Designing a minibinder against a putative Rpb8 protein

The target, putative Rpb8-PA from Monocercomonoides exilis, poses a mixed chemical problem. Its site offers a strand edge with backbone hydrogen bonds to satisfy, oily side chains to cover, a glycine-rich loop and scattered charges. A binder has to accommodate all of them at once.

Target sequence: MSTRAIISDIFLVTAVDSEGKRFKSVSRIEAKSDSFDFRLRLDYNCDIYNLPLGQSFSLAISPITDETLIPSYDYVMSGTVFKEEFEKPDKLVLYASFGGLLMELVGLAPHLEKIVQDDEIYLLIKKI

Starting binder: DLEFIKKYFINSKIYIRLDGEMKTIDELKSLDKEHIIESVLEVYRHIFGDYDPTEEELEKFLNN

This is the structural model for those sequences.
Amino acid sequence: MSTRAIISDIFLVTAVDSEGKRFKSVSRIEAKSDSFDFRLRLDYNCDIYNLPLGQSFSLAISPITDETLIPSYDYVMSGTVFKEEFEKPDKLVLYASFGGLLMELVGLAPHLEKIVQDDEIYLLIKKI
Amino acid sequence: DLEFIKKYFINSKIYIRLDGEMKTIDELKSLDKEHIIESVLEVYRHIFGDYDPTEEELEKFLNN
């Protein structure tokens, strides 16, 4: 209950560095989720982890105060939400920075509305 | 003033499982200076619109 993620879904990488690769150690992926129709753009450290085109992965977001999920994942980043805005009445766009690695997450408002600007979060990833 | 957005760049960590062990690294130290500048500009534009910070503001940010 208190250890449950705010969101949890399976994503599929649909693009990798689609606008070019600016920095060797960082890749920007695009992904779509299976159950809740999330769309993701995410920077990650590609020197230490690999999310190639067509990779399926589990992604969860949890509050920074809940570290219980970390042992179950392979790649976890801590960061802060810097913006949340409506794309349309029922869709939110969530923007976060994990020390300069950026995320854009689009989803239905009921799934994202409890995460607000300045919230500190974990982003947790494991390959499937 | 970039002090407002500094909190989006500090105190961040990566946890990575390597050979069955979880290891922790500081994300800010793992990114090169030019990447950090580009991320600062991107965050700044999201918050303040199509404005860029001044060169003086960027220098203060990078030296803290």
């Amino acid at each position: 209950m208190s250890t449950r993620a705010i969101i949890s879904d399976i994503f599929l990488v649909t693009a990798v560095d689609s606008e070019g690769k600016r920095f060797k150690s960082v890749s920007r992926i695009e992904a779509k989720s299976d159950s809740f129709d999330f769309r993701l753009r995410l920077d990650y450290n590609c020197d230490i982890y690999n999310l190639p085109l067509g990779q399926s992965f589990s992604l969860a977001i949890s509050p920074i105060t809940d570290e219980t999920l970390i042992p179950s994942y392979d790649y976890v980043m801590s960061g802060t939400v810097f913006k949340e805005e409506f794309e349309k009445p029922d869709k939110l766009v969530l923007y976060a920075s994990f020390g300069g690695l950026l995320m854009e997450l689009v989803g239905l408002a009921p799934h994202l509305e409890k995460i607000v600007q300045d919230d500190e979060i974990y982003l947790l990833i494991k390959k499937i | 003033d970039l002090e407002f957005i500094k909190k989006y760049f500090i105190n961040s960590k990566i946890y990575i499982r390597l050979d069955g062990e979880m290891k922790t690294i500081d994300e800010l130290k793992s990114l090169d200076k030019e990447h950090i500048i580009e991320s600062v500009l991107e965050v700044y534009r999201h918050i303040f619109g199509d404005y860029d910070p001044t060169e003086e503001e960027l220098e203060k940010f990078l030296n803290n």

The structures are computed, and every effect on binding is a prediction from a model's assessment of the interface, not a measurement. Each mutant is compared with the parent sequence, meaning the best design up to that point. Substitutions always refer to the binder.

1. Problem: Binder loop residue E27 grazes target F98, G99 and L101, while E38 in helix 2 meets target F23 and forms a salt bridge with R22. How do E27Y and E38D alter the interaction? Solution: It is predicted to be diminished. Y27 rests against target N45 and L101, and D38 keeps its partners. The contacts offer no clear explanation.

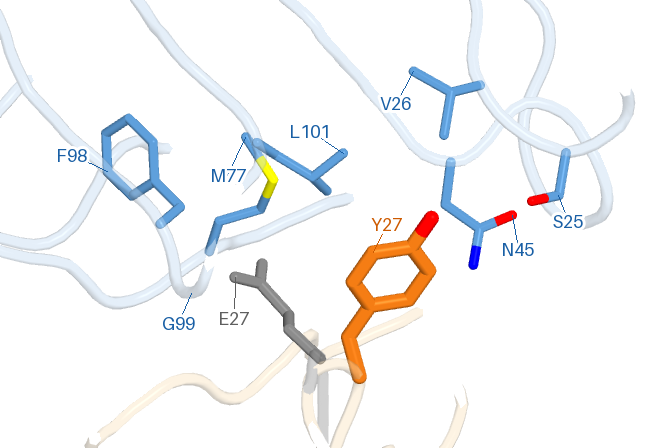
E27Y, with the old side chain gray, the new one orange, and target residues including N45, G99 and L101 blue. The close-ups each come from a single predicted structure, whose polar contacts are dashed; the description keeps to bonds found in a majority of the models.

2. Problem: In helix 2, binder E34 touches target F23, and E42 pairs with target R28 while lying against L102. Is complex formation favoured or disfavoured by E34D and E42D? Solution: Strongly disfavoured, the model predicts. D34 keeps its contact. D42 retains the salt bridge but loses L102, and binder H46 loses target F82 and K83. Shorter side chains may seat this helix less well.

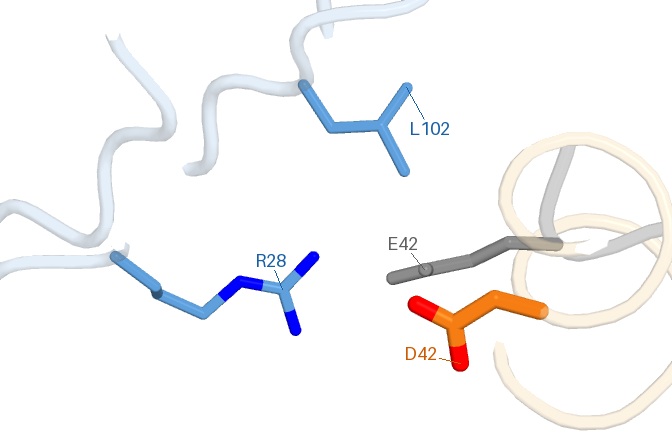
E42D beside target R28 and L102.

3. Problem: Binder I16 in strand 1 contacts target I48, Y49 and Y75. H35 in helix 2 touches target F23 and V26 and hydrogen-bonds to the G100 backbone. What happens with I16V and H35F? Solution: Predicted binding improves, and both are carried forward. V16 keeps only I48, while F35 gives up the hydrogen bond and nestles among F23, V26, G100 and L101. Phenylalanine plausibly suits this oily patch, though the substitutions are not tested separately.

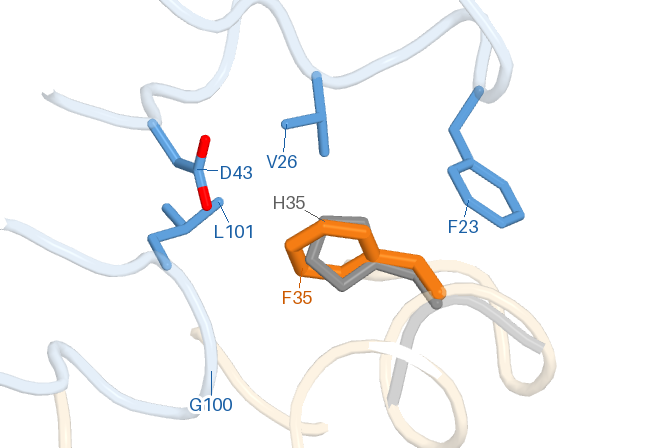
H35F among target F23, V26, G100 and L101.

4. Problem: Binder I5 in helix 1 has no lasting target contact, and E27 now lies against target G99 and L101. True or false: with I5L and E27P, the mutant binds less well than the parent sequence. Solution: False; it is predicted to bind better, and both stay. L5 remains off the interface, and P27 only brushes target F98 and G99. Proline may stiffen the loop or remove an ill-placed charge.

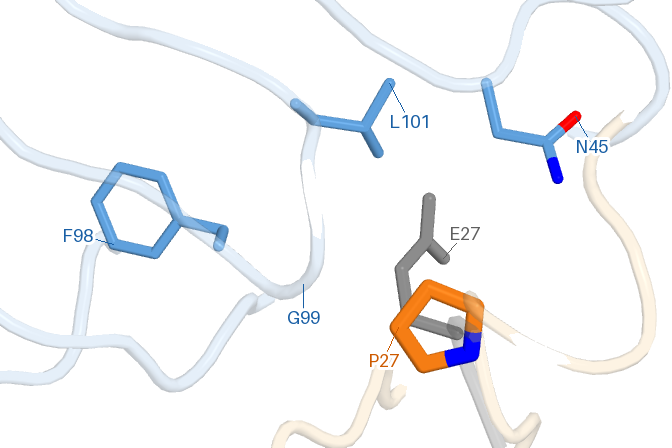
E27P near target F98, G99 and L101.

5. Problem: Binder P27 skims target F98 and G99, and V43 in helix 2 contacts target F82 and L102. How do P27Q and V43A alter the interaction? Solution: The model has it diminished. Q27 hydrogen-bonds to the F98 backbone and touches G99 and L101, but A43 no longer reaches L102. Lost hydrophobic contact or a looser loop could outweigh the new bond.

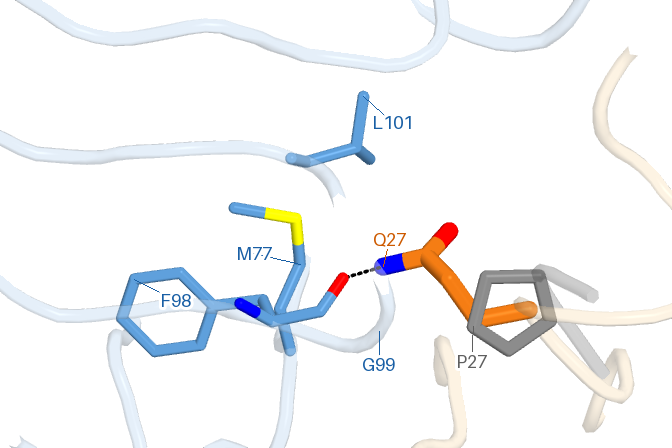
P27Q near target F98, G99 and L101.

6. Problem: Binder L18 in strand 1 grazes target I48. H46 in helix 2 lies against target F82 and Y95, with a backbone hydrogen bond to K83. Do L18F and H46K favour complex formation? Solution: Predicted formation is about the same, so the parent sequence stays. F18 makes no persistent contact, and K46 keeps the histidine's partners. Lysine's hydrocarbon stem can apparently stand in for the ring.

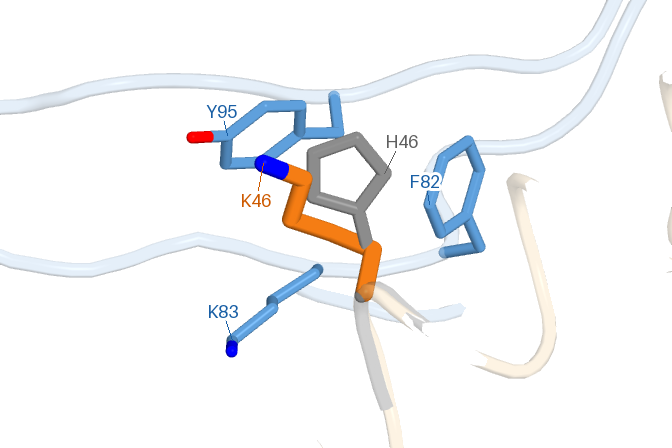
H46K beside target F82, K83 and Y95.

7. Problem: Binder F9 in helix 1 covers target G100. Y15 in strand 1 touches target I70 and V76 and pairs with the V76 backbone. What happens with F9N and Y15F? Solution: Predicted binding gets much weaker. F15 keeps those contacts, but N9 only skims target S97, G99 and G100, and binder S12 loses its hydrogen bond to G99. Uncovering the glycine loop is a likely cost, although the missing tyrosine hydroxyl may also matter.

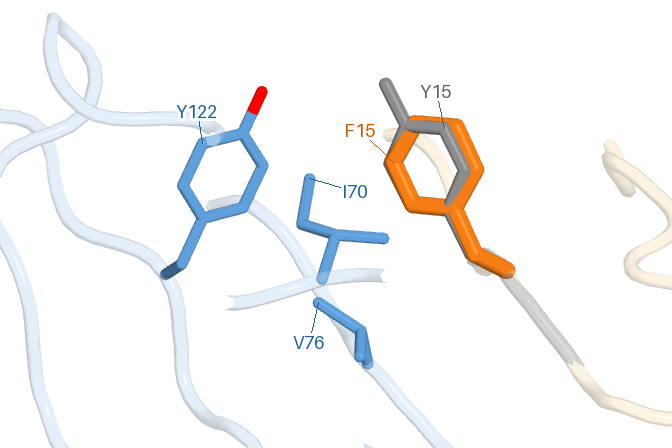
Y15F with target I70, V76 and Y122.

8. Problem: Binder E21 in strand 2 sits off the interface, while E42 engages target R28 and L102. True or false: E21K and E42T weaken binding. Solution: False; predicted binding is about as good, and the parent sequence stays. K21 also sits clear of the target. T42 loses the salt bridge but keeps L102, the reverse of D42, suggesting that the nonpolar contact matters more.

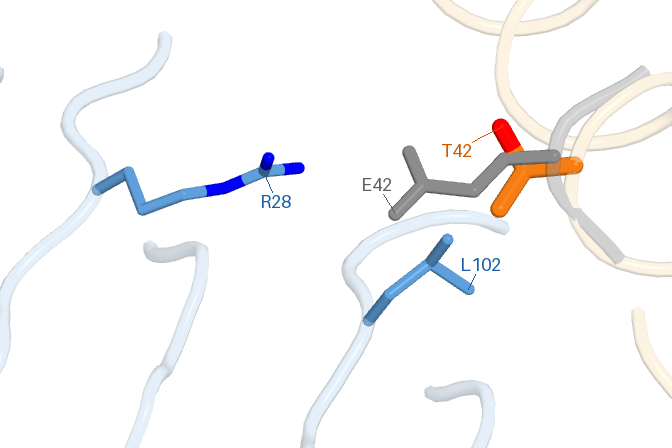
E42T beside target R28 and L102.

9. Problem: In the binder's loops, L28 brushes target G99 and Y51 has no regular target contact. How do L28F and Y51K alter the interaction? Solution: It is predicted to be enhanced, and both join the parent sequence. F28 still only brushes G99, K51 stays off the interface, and binder P27 settles against G99. Such small contact changes leave the gain largely unexplained.

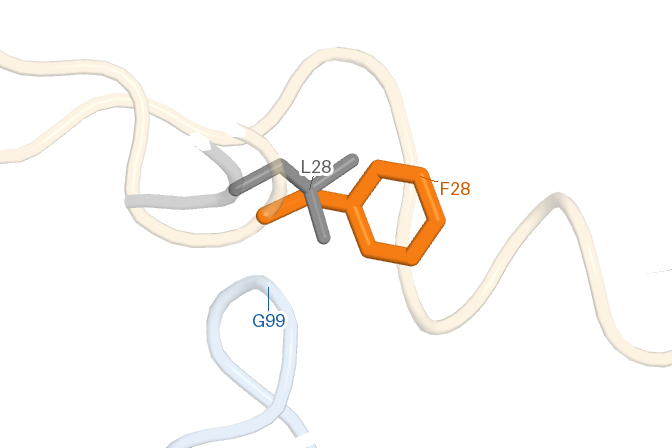
L28F near target G99.

10. Problem: Binder F35 contacts target F23, V26, G100 and L101, while S39, a helical turn along, touches G100 and hydrogen-bonds to its backbone. Is complex formation favoured or disfavoured by F35S and S39N? Solution: Disfavoured, by prediction. N39 keeps that bond, adds one to target D43 and reaches L102, but S35 retains only F23. The polar gain probably cannot replace the ring's coverage.

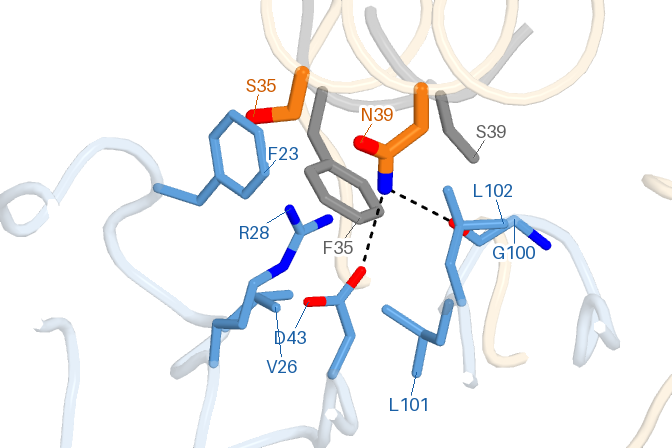
F35S and S39N with target F23, V26, D43, G100, L101 and L102.

11. Problem: Binder loop residue S12 hydrogen-bonds to the backbone of target S78 and G99, and D32, also in a loop, grazes target F23. What happens with S12A and D32S? Solution: Predicted binding is roughly unchanged, and neither is kept. A12 trades the hydrogen bonds for contact with target F98, while S32 still grazes F23. The serine hydroxyl at 12 seems dispensable.

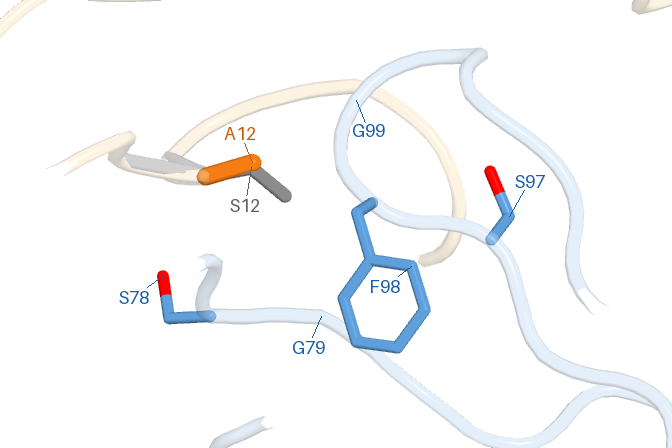
S12A near target S78, F98 and G99.

12. Problem: Binder Y8 in helix 1 lies against target T80 and F82, hydrogen-bonds to D118 and makes a backbone hydrogen bond to S97. Binder P27 touches target G99. True or false: Y8G and P27Y weaken binding. Solution: True; predicted binding is far weaker. G8 makes only backbone bonds, to S97 and G99, Y27 makes glancing contacts, and binder K7 loses its salt bridge to D118. Removing the ring at 8 likely leaves a gap, and losing proline may add to the cost.

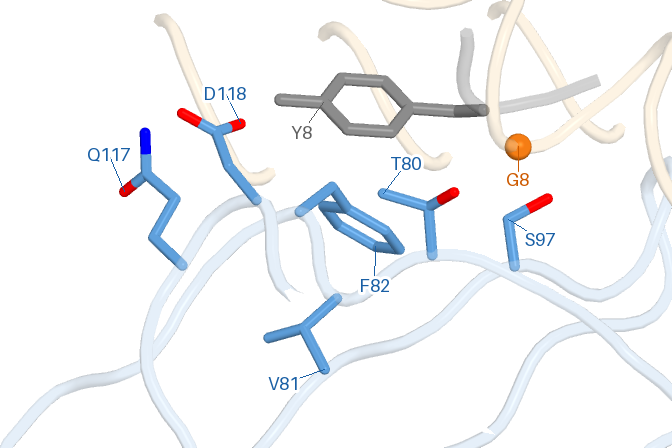
Y8G with target T80, F82, S97 and D118.

13. Problem: In strand 1, binder V16 touches target I48 and Y75, while R17 bonds to the backbone of target P71 and D74. How do V16I and R17S alter the interaction? Solution: The predicted interaction is essentially unaltered, and the parent sequence stays. I16 adds target Y49, while S17 loses those bonds and only grazes D74. The effects may cancel, or both may be small.

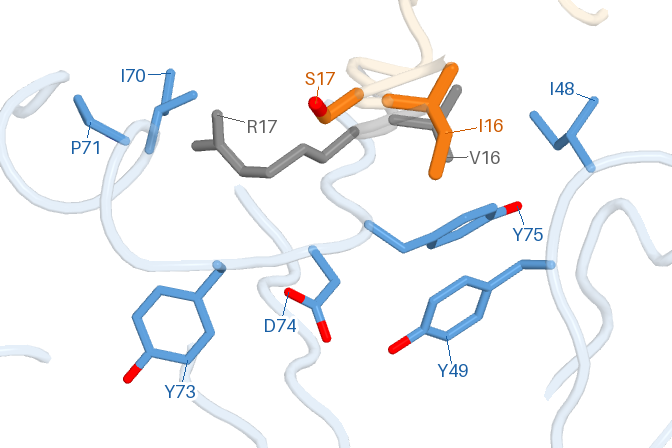
V16I and R17S with target I48, Y49, P71, D74 and Y75.

14. Problem: Binder V16 meets target I48 and Y75, and V43 meets target F82 and L102. Do V16M and V43R favour complex formation? Solution: No, it is predicted to be strongly disfavoured. M16 loses Y75. R43 keeps the valine's partners and adds hydrogen bonds to target S97 and the G100 backbone. These may not repay the cost of putting a bulky charge among oily residues.

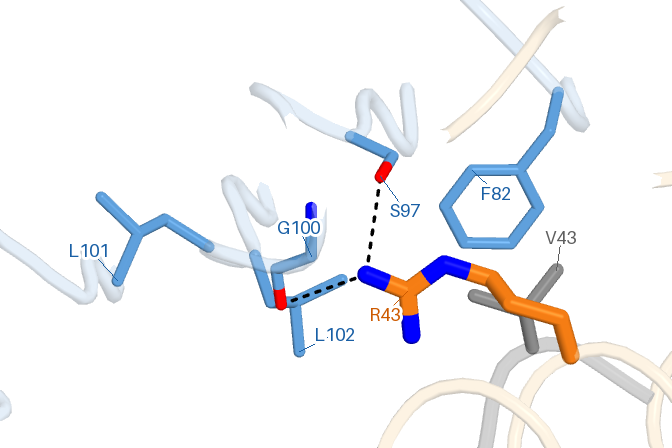
V43R among target F82, S97, G100 and L102.

15. Problem: Binder Y8 engages target T80, F82, S97 and D118, while K13 in strand 1 bonds to target S78 through its backbone. What happens with Y8H and K13T? Solution: Little changes in predicted binding, and neither is adopted. H8 loses D118 but keeps F82 and S97 and hydrogen-bonds to T80, while T13 preserves the S78 pairing. A smaller ring appears sufficient at 8.

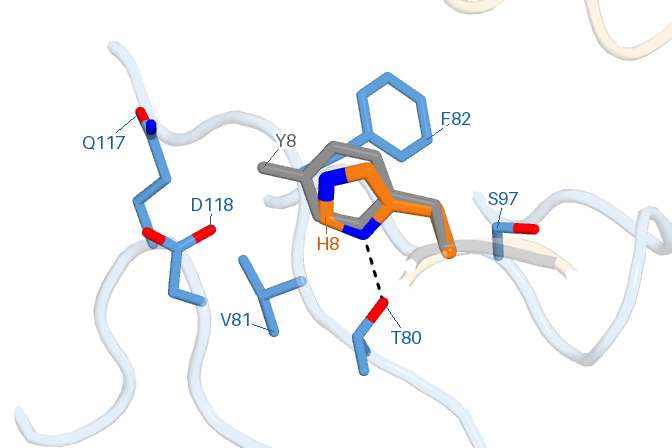
Y8H with target T80, F82, S97 and D118.

16. Problem: In strand 1, binder I14 rests on target Y75 and M77, and Y15 touches and pairs with target V76. True or false: I14E and Y15F weaken binding. Solution: True, the mutant is predicted to bind less well. Both keep their partners, and E14 adds a hydrogen bond to Y75. A carboxylate may be costly on this nonpolar surface, but Y15F also appeared in mutant 7 and could share responsibility.

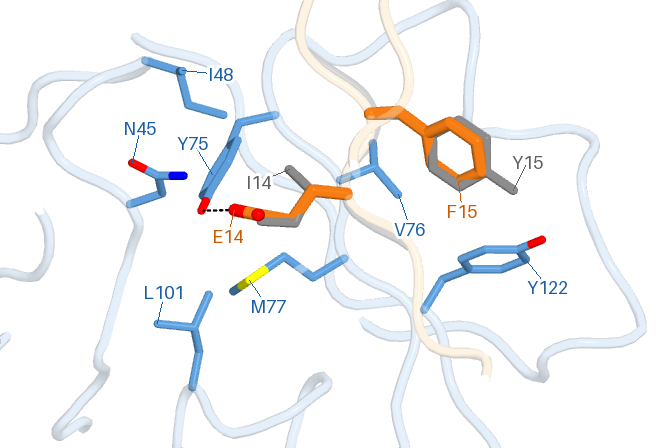
I14E and Y15F with target Y75, V76 and M77.

17. Problem: Binder Y8 contacts target T80, F82, S97 and D118, and Y15 lies against target V76. How do Y8I and Y15V alter the interaction? Solution: It is predicted to be diminished. I8 keeps F82 and S97 but loses T80 and D118, and V15 retains only its backbone pairing. Branched side chains seem to cover these surfaces less well than rings.

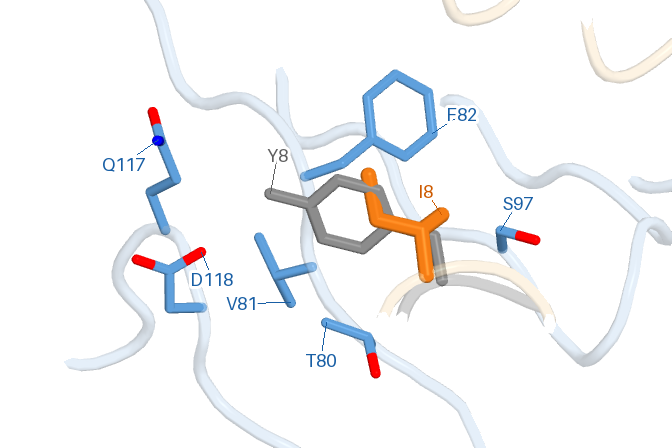
Y8I with target T80, F82, S97 and D118.

18. Problem: Binder E38 and E42 form salt bridges with target R22 and R28 and touch F23 and L102, respectively. Is complex formation favoured or disfavoured by E38Q and E42Q? Solution: Neither; predicted formation is about the same, and the parent sequence stays. Both salt bridges vanish while the glutamines keep F23 and L102, suggesting that these charges contribute little.

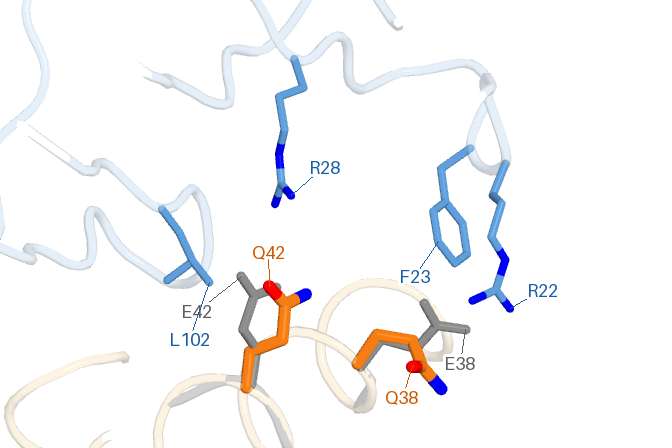
E38Q and E42Q with target R22, F23, R28 and L102.

The best design is mutant 9, carrying I5L, I16V, E27P, L28F, H35F and Y51K. Its modelled interface is confident, and it is predicted to bind far better than the starting design.

Final binder: DLEFLKKYFINSKIYVRLDGEMKTIDPFKSLDKEFIIESVLEVYRHIFGDKDPTEEELEKFLNN

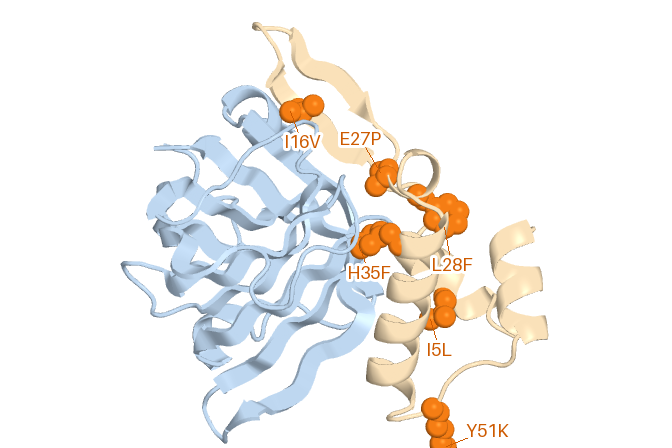
The final complex, with the target pale blue, the binder pale orange and side chains that differ from the start as orange spheres.

What does this target want? The predictions favour a binder strand, residues 13 to 17, paired with the target backbone at S78, V76 and D74, carrying isoleucine at 14, tyrosine at 15 and valine or isoleucine at 16. They favour a ring at binder position 8 against target T80 and F82, phenylalanine at 9 over target G100, and phenylalanine at 35 among target F23, V26 and L101. Valine suits binder position 43, between target F82 and L102, and proline is the preferred loop residue at 27.

Binder positions 38 and 42 seem to need contact with target F23 and L102 more than they need charge, and 46 accepts histidine or lysine. The predictions argue against stripping the rings from 8, 9, 15 or 35, putting charges at 14 or 43, or shortening the helix 2 glutamates to aspartate, even where the old salt bridges survive. Because the substitutions come in pairs, each of these single-position preferences remains an inference.